Biochemist: The target is the regulatory protein MerR from Ktedonobacter, possibly just one domain of it: MSMQEDEDFLTSEEARKRLNVSSRTLERYVRDGLLKKYRRRVGREVYYKQSEVEDLLRIHPVEDIEDR

The starting binder is an antibody Fv: VH: QVQLQESGPGLVKPSETLSLTCTVSGGSVSILFVRHGWIRQPPGKGLEWIGSINALGRTKYNPSLKSRVTISVDTSKNQFSLKMNSMTAADTAVYYCARLVYIYVSDDEFDEELVLEYWGQGTLVTVSS VL: QSALTQPPSVSGAPGQRVAISCTGSSANIGADEDVHWYQQLPRTAPKLLIYGNSNRLSGVPDRFSGSQSGTSASLVITGLQPEDEADYFCQSFDDSLNTWVFGTGTKVTVL

Modelled complex:
């Protein structure tokens, strides 16, 4: 039967590769509230919600060149 | 160019709540990869991180101040704010608002870090009995 | 009590070299957390100078350099100029306190 199975999750390596950032940057994104870590009830593997990762990649209006 | 300007009272009585506002111009408070925050500096002393908020409303506070601090954002006015309860003489300081942006710290590893790139001019808050 | 300690002051003549230490611990600089440096000119807000240990922000003269080793960091100013007279603060994230920490600050005096 159908569950939440339509929601895709990425491993840490998959999230890092998708965002093209270092492991440190991925942890900083979590520290800074851009991403959340998810876990299964059993196990220690950390996952990231694919929709949250894709939201970071979405092209946004350029507000100001000083953003970087 | 982004500019930040603090506003609020310069004098607060002991045990009362400090309320400061920072107005952002030349940029938006609602940028996902940007945080807005507060730092304070007691006269003749160093800097102390207070905390920050992002476009999603998620706050991070210095644990030593967390019980007294609330940071909020008002997107309609392009402002963010600091409230600090239970003020004492030890809280007398110049309060700065700031905007934090990610910047590459290593191109080889695509390594980014938040830095305090934009600062307001600061506003002195005196707690006087 | 600061998690990052700096000398209260250093001084040098114009053209000289001065170095400012930033001493941390295994909870911050020693945990591979980057060090950032800020310059605060008299009666002004701090401004970012060096980030990620050694990267100069655009517009910062190359006489400013940063480095990190072990649990400590250093800001070096070569060819000291009168306009370099200011307070300098290091900054790092502290994993134990789970917050940003600033150094105690160093006043640079140009003789």
């Amino acid at each position: 039967m159908s569950m939440q199975e339509d929601e895709d999750f990425l491993t840490s390596e998959e999230a890092r590769k998708r965002l093209n950032v270092s492991s440190r940057t991925l942890e900083r994104y979590v520290r800074d509230g851009l991403l959340k870590k998810y876990r299964r009830r059993v196990g220690r593997e950390v996952y990231y919600k694919q929709s949250e990762v894709e939201d970071l990649l979405r092209i946004h209006p350029v507000e100001d060149i000083e953003d970087r | 160019q982004v500019q930040l300007q603090e506003s609020g009272p310069g004098l607060v009585k002991p045990s009362e709540t400090l309320s400061l506002t920072c107005t952002v111009s030349g940029g938006s408070v609602s940028i996902l990869f940007v945080r807005h925050g507060w730092i304070r500096q007691p006269p003749g002393k160093g800097l102390e991180w207070i905390g920050s908020i992002n476009a999603l409303g998620r706050t991070k506070y210095n644990p030593s101040l967390k019980s007294r601090v609330t940071i909020s954002v008002d997107t309609s006015k392009n402002q963010f704010s600091l409230k600090m309860n239970s003020m004492t003489a030890a809280d007398t300081a110049v309060y700065y608002c700031a905007r934090l942006v990610y910047i590459y710290v290593s191109d080889d590893e695509f390594d980014e870090e938040l830095v305090l790139e934009y600062w307001g001019q600061g506003t002195l808050v005196t707690v006087s009995s | 009590q600061s998690a990052l300690t700096q000398p209260p002051s250093v001084s040098g003549a114009p053209g000289q070299r001065v170095a400012i230490s930033c001493t941390g611990s295994s909870a911050n600089i020693g945990a591979d957390e980057d060090v950032h440096w800020y310059q605060q000119l008299p009666r002004t807000a701090p401004k970012l100078l060096i980030y990620g240990n050694s990267n100069r922000l655009s517009g910062v003269p190359d006489r400013f350099s940063g480095s990190q080793s072990g649990t400590s960091a250093s800001l070096v100013i070569t060819g000291l100029q009168p306009e370099d007279e200011a307070d300098y603060f290091c900054q790092s994230f502290d994993d134990s306190l789970n917050t940003w920490v600033f150094g105690t600050g160093t006043k640079v005096t140009v003789l």

How does it sit?

Structural biologist: With each chain numbered sequentially, heavy-chain CDR-H3 runs along the target helix bearing Arg24, Arg28, Arg31 and Asp32, which the light chain also touches. CDR-H1 covers the target's Leu34 and Leu56. All structures and binding effects here are computed estimates, untested by experiment.

Biochemist: What does heavy-chain E112P do?

Structural biologist: Glu112, in CDR-H3, hydrogen-bonds to target Tyr29 and, through its backbone, to Thr25 and Arg28. Predicted affinity falls, and no reliable pose emerges. Proline lacks an amide hydrogen and restricts the backbone, which probably disturbs this bonding.

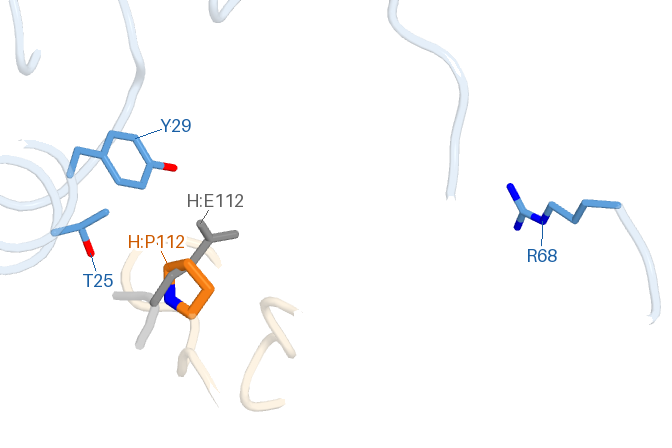
Heavy-chain E112P near target Thr25 and Tyr29, with the old side chain gray, the new one orange and target residues blue. Throughout, dashed lines are the polar contacts of just the one model drawn; the text follows the consensus of the predictions, so the two can differ.

Biochemist: And heavy-chain L32F together with Y102F?

Structural biologist: Leu32, in CDR-H1, touches target Leu34 and Leu56. Tyr102, in CDR-H3, lies against target Tyr29 and Leu34 and hydrogen-bonds to Asp32. The pair ranks lower, with an uncertain pose. Either the lost hydroxyl or the added bulk could be responsible.

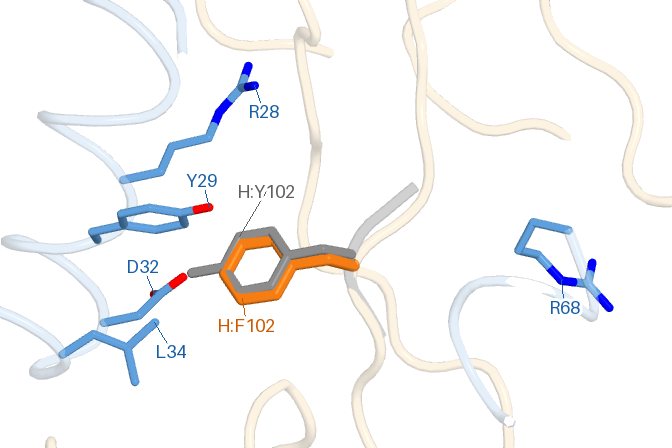
Heavy-chain Y102F with target Tyr29, Asp32 and Leu34.

Biochemist: What about heavy-chain L114F?

Structural biologist: Leu114, in CDR-H3, rests against target Asp32. The substitution is predicted to be deleterious. The complex cannot be modeled with confidence, so I can only suggest that the ring fits poorly there.

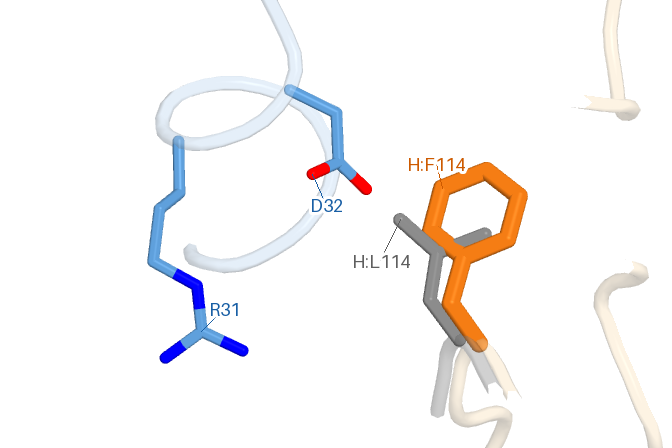
Heavy-chain L114F beside target Arg31 and Asp32.

Biochemist: How does light-chain F93G fare?

Structural biologist: Phe93, in CDR-L3, lies against target Arg31. Glycine is disfavored by the calculation and yields no dependable pose. An aromatic face is a good partner for arginine, and removing it presumably leaves a gap.

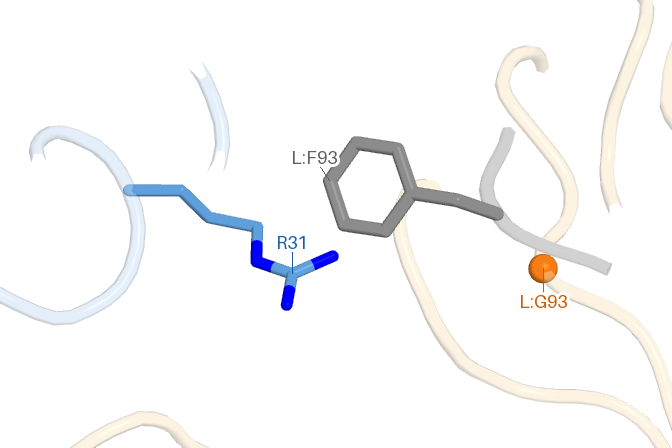
Light-chain F93G with target Arg31.

Biochemist: What happens with heavy-chain E113D?

Structural biologist: Glu113, in CDR-H3, forms salt bridges with target Arg28 and Arg31, close to the like-charged Asp32. The change is predicted to be neutral. The shorter aspartate keeps only the Arg28 bridge, but light-chain Asp32 and Glu33 gain bridges to target Arg24 and Arg28, perhaps compensating. The starting design remains the running best.

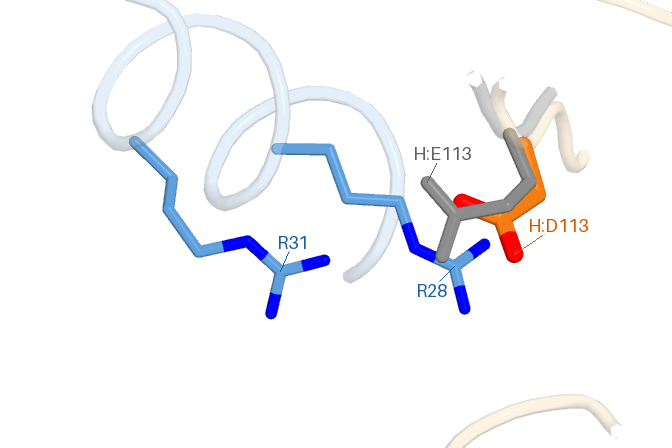
Heavy-chain E113D with target Arg28 and Arg31.

Biochemist: And heavy-chain Y102K?

Structural biologist: This replaces the tyrosine touching target Tyr29, Leu34 and Asp32, now on its own. Predicted binding is weaker, and the placement is unreliable. Lysine could in principle pair with the aspartate, but probably cannot replace the ring's packing.

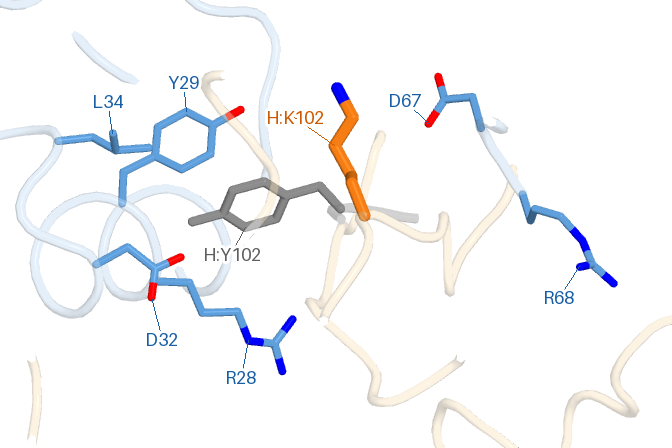
Heavy-chain Y102K among target Tyr29, Asp32 and Leu34.

Biochemist: What does heavy-chain F33T do?

Structural biologist: Phe33, in CDR-H1, contacts target Tyr29, Leu34 and Leu56. Predicted affinity rises, making this the running best. Threonine keeps both leucine contacts, while heavy-chain Leu32 loses them. Heavy-chain Ser28 gains a backbone hydrogen bond with target Asp64, and heavy-chain Val2 reaches target Glu66. The smaller side chain may let the loop settle differently.

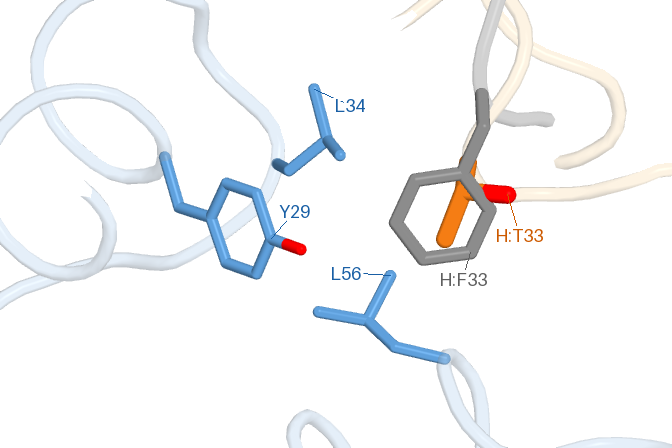
Heavy-chain F33T with target Tyr29, Leu34 and Leu56.

Biochemist: With that carried forward, what about heavy-chain D111N?

Structural biologist: Asp111, in CDR-H3, hydrogen-bonds to target Ser22 and Thr25, touches Arg24 and forms a salt bridge with Arg28. The design ranks lower. Asparagine retains only the Ser22 bond, and heavy-chain Glu113 trades its bridge to target Arg31 for one to Arg24. Removing a charge beside these arginines is the likely cost.

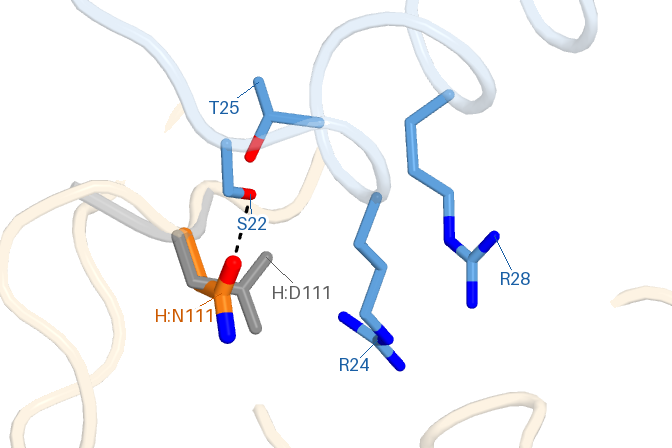
Heavy-chain D111N with target Ser22, Arg24, Thr25 and Arg28.

Biochemist: And heavy-chain V105W?

Structural biologist: Val105, in CDR-H3, only grazes target Arg28. The calculation disfavors tryptophan. It makes no more contact than valine, and heavy-chain contacts with target Asp64 and Glu66 disappear while others form. The bulk may shift the pose without adding useful surface.

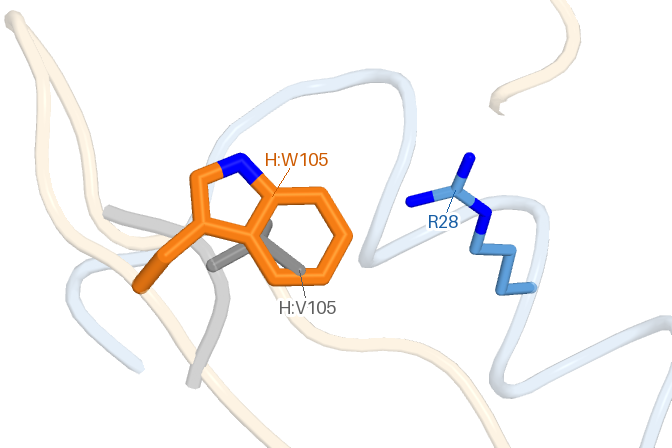
Heavy-chain V105W near target Arg28, with the old binder laid onto the new pose.

Biochemist: How about heavy-chain E113N?

Structural biologist: Glu113 still bridges target Arg28 and Arg31. Predicted affinity falls sharply, and no trustworthy pose is found. Since the similarly sized aspartate is tolerated, the missing charge probably matters more than the lost length.

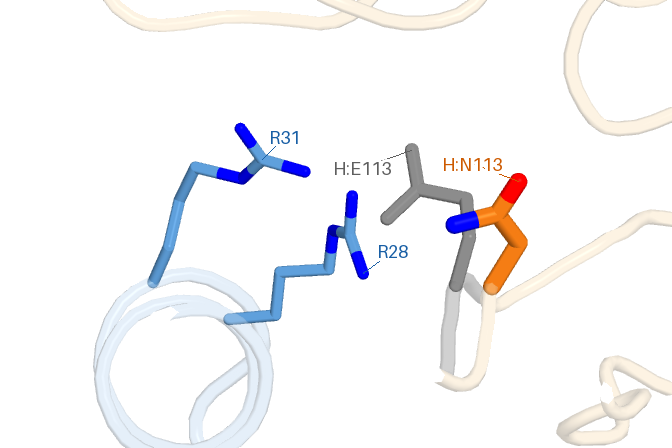
Heavy-chain E113N beside target Arg28 and Arg31.

Biochemist: What comes of light-chain E33D?

Structural biologist: In the running best, Glu33 of CDR-L1 forms a salt bridge with target Arg31. The substitution is predicted to be beneficial and is carried forward. Yet aspartate only brushes that arginine, and the one gain is heavy-chain Arg58 touching target Glu52. The contacts do not really explain this result.

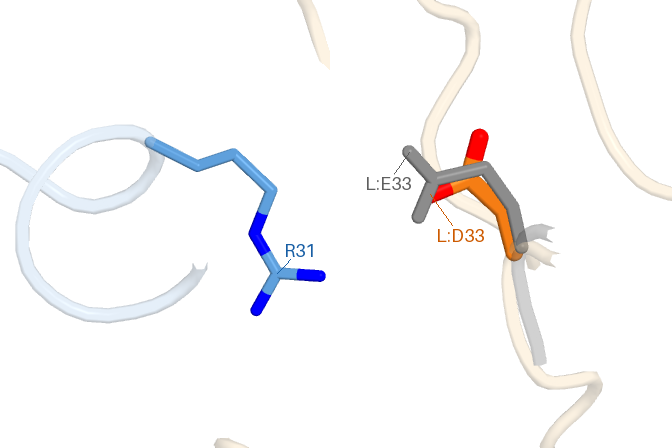
Light-chain E33D with target Arg31.

Biochemist: And heavy-chain L32I with F110Q?

Structural biologist: Leu32 now touches target Asp55. Phe110, in CDR-H3, lies against target Asn20 and Val21, and its backbone bonds to Ser22 and Thr25. Predicted binding is stronger, so the pair joins the running best. Ile32 adds contact with target Arg58, while Gln110 gives up the ring's packing but keeps the backbone bonds. Heavy-chain Asn54 gains contact with target Leu34, although heavy-chain Asp111 loses its bridge to target Arg28. Better packing around CDR-H1 may contribute, but neither substitution can be credited alone.

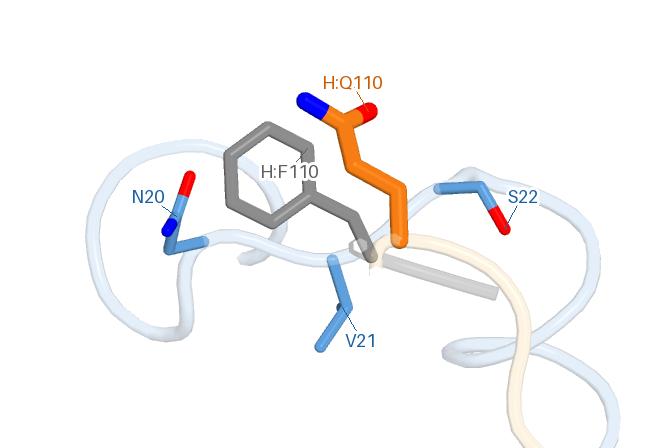
Heavy-chain F110Q with target Asn20, Val21 and Ser22.

Biochemist: What does light-chain F93W do?

Structural biologist: Phe93 still sits against target Arg31. Predicted affinity is essentially unchanged, and the running best keeps phenylalanine. Tryptophan makes the same contact. Given the glycine result, the position seems to need a substantial side chain, with either ring serving.

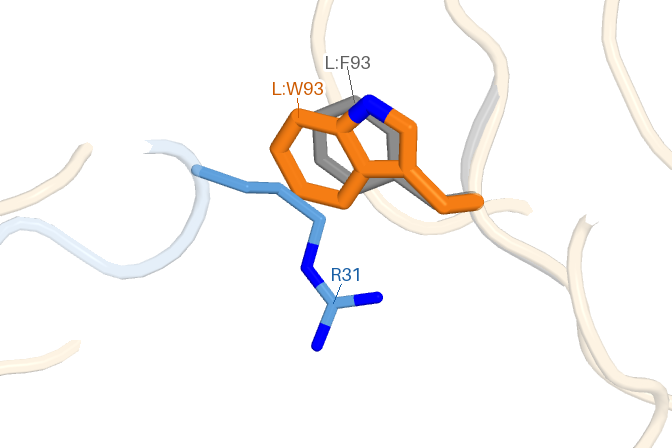
Light-chain F93W beside target Arg31.

Biochemist: And heavy-chain I31A?

Structural biologist: Ile31, in CDR-H1, nestles against target His60, Asp64 and Ile65. The design ranks far lower. Alanine makes no lasting contact, and heavy-chain Ile32 shifts from target Arg58 to His60. The branched hydrophobic side chain probably anchors this stretch near the target's C-terminus.

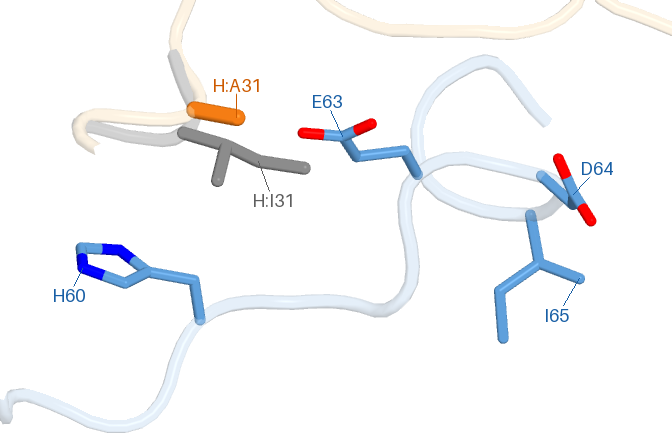
Heavy-chain I31A with target His60, Asp64 and Ile65.

Biochemist: What about heavy-chain E113N in the present background?

Structural biologist: Glu113 again pairs with target Arg28 and Arg31. Predicted binding is much weaker. This time there is a pose to read: asparagine touches Arg28 and hydrogen-bonds to Arg31, but both salt bridges are gone, as is light-chain Trp100's contact with Arg31. A new bridge from light-chain Asp33 to that arginine apparently cannot substitute for charge at heavy-chain 113.

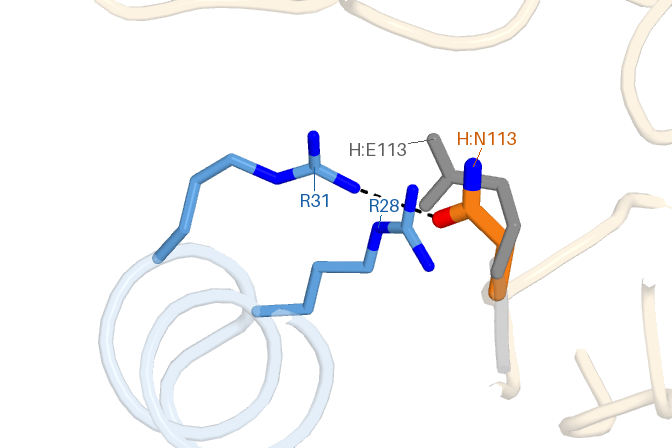
Heavy-chain E113N with target Arg28 and Arg31.

Biochemist: How do heavy-chain I32Q and L114N fare together?

Structural biologist: Ile32 contacts target Asp55 and Arg58, and Leu114 contacts target Asp32. The combination is predicted to be deleterious. Gln32 instead touches target Leu56 and hydrogen-bonds to His60. Asn114 stays against target Asp32, but heavy-chain Glu113 loses its bridge to target Arg31. Both substitutions trade hydrophobic side chains for amides, and either could be costly.

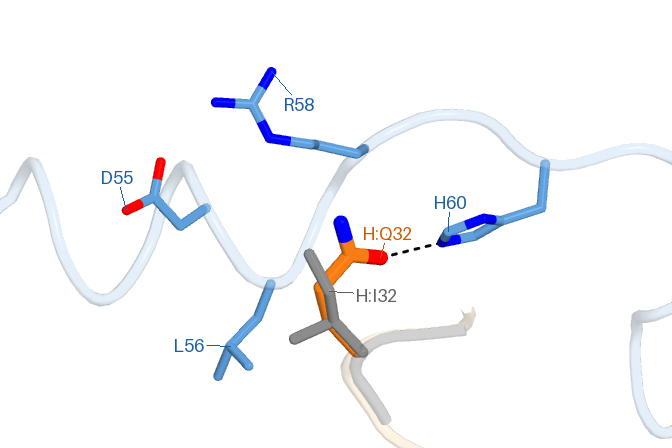
Heavy-chain I32Q among target Asp55, Leu56, Arg58 and His60.

Biochemist: And heavy-chain K60R with E113V?

Structural biologist: Lys60, in CDR-H2, hydrogen-bonds to the backbone of target Arg31 and touches Asp32, while Glu113 bridges target Arg28 and Arg31. The calculation strongly disfavors the pair and gives no credible pose. Losing the charge at 113 could suffice, judging from asparagine, so the effect of K60R is unknown.

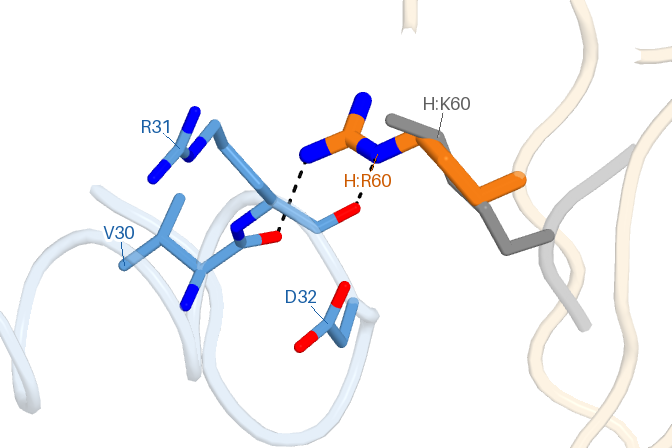
Heavy-chain K60R near target Val30, Arg31 and Asp32.

Biochemist: What does heavy-chain L114Q do?

Structural biologist: Leu114 rests on target Asp32, as before. Predicted affinity falls steeply. Glutamine hydrogen-bonds to that aspartate, and heavy-chain Arg35 gains a salt bridge to it, but CDR-H1 loses contacts with target Arg58, Asp64 and Ile65. Taken with the phenylalanine result, this suggests that leucine's shape and nonpolar character help hold the pose.

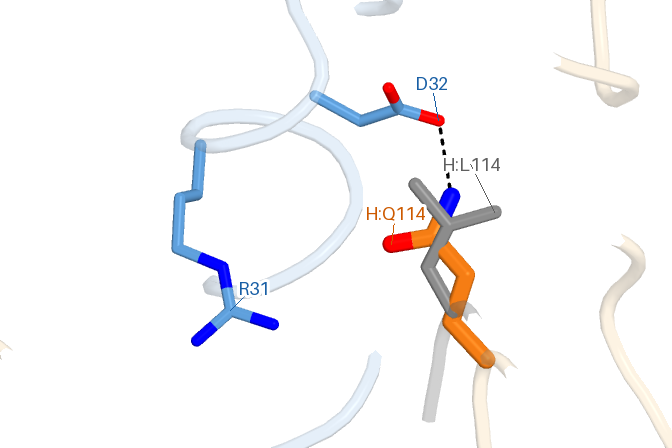
Heavy-chain L114Q with target Arg31 and Asp32.

Biochemist: Which design is best overall?

Structural biologist: The one carrying heavy-chain L32I, F33T and F110Q with light-chain E33D. It ranks far higher than the start, and its predicted interface is moderately confident.

Its sequence is: VH: QVQLQESGPGLVKPSETLSLTCTVSGGSVSIITVRHGWIRQPPGKGLEWIGSINALGRTKYNPSLKSRVTISVDTSKNQFSLKMNSMTAADTAVYYCARLVYIYVSDDEQDEELVLEYWGQGTLVTVSS VL: QSALTQPPSVSGAPGQRVAISCTGSSANIGADDDVHWYQQLPRTAPKLLIYGNSNRLSGVPDRFSGSQSGTSASLVITGLQPEDEADYFCQSFDDSLNTWVFGTGTKVTVL

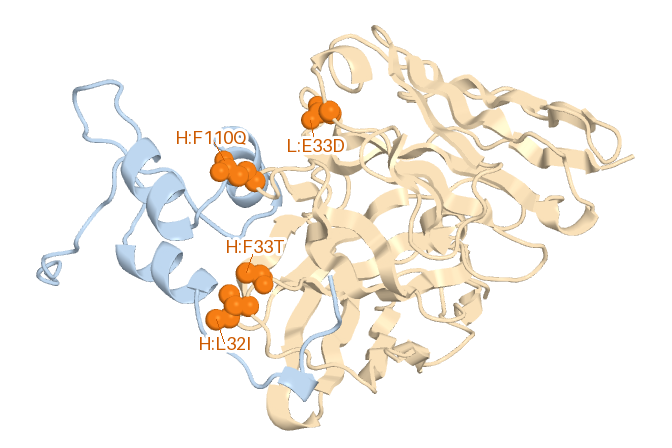
The whole final complex, with the target pale blue, the binder pale orange and side chains that differ from the start as orange spheres.

Biochemist: So what does this target want from a binder?

Structural biologist: The predictions favor acidic side chains facing the target's Arg24, Arg28 and Arg31: glutamate or aspartate at heavy-chain 113, and aspartate over asparagine at heavy-chain 111. Light-chain Asp32 and Asp34 add salt bridges, and an aromatic ring at light-chain 93 covers target Arg31. Heavy-chain 110 and 112 hold target Ser22, Thr25 and Arg28 through backbone hydrogen bonds.

Around target Asp32, the predictions favor heavy-chain Tyr102 and Leu114. In CDR-H1, they favor Ile31 against target His60, Asp64 and Ile65, and threonine over phenylalanine at 33. Heavy-chain Ile32 and Gln110 are supported only as a pair.

On the heavy chain, they argue against removing the charge at 111 or 113, proline at 112, lysine at 102, tryptophan at 105, and phenylalanine or glutamine at 114. They also disfavor stripping back the side chains of heavy-chain Ile31 and light-chain Phe93.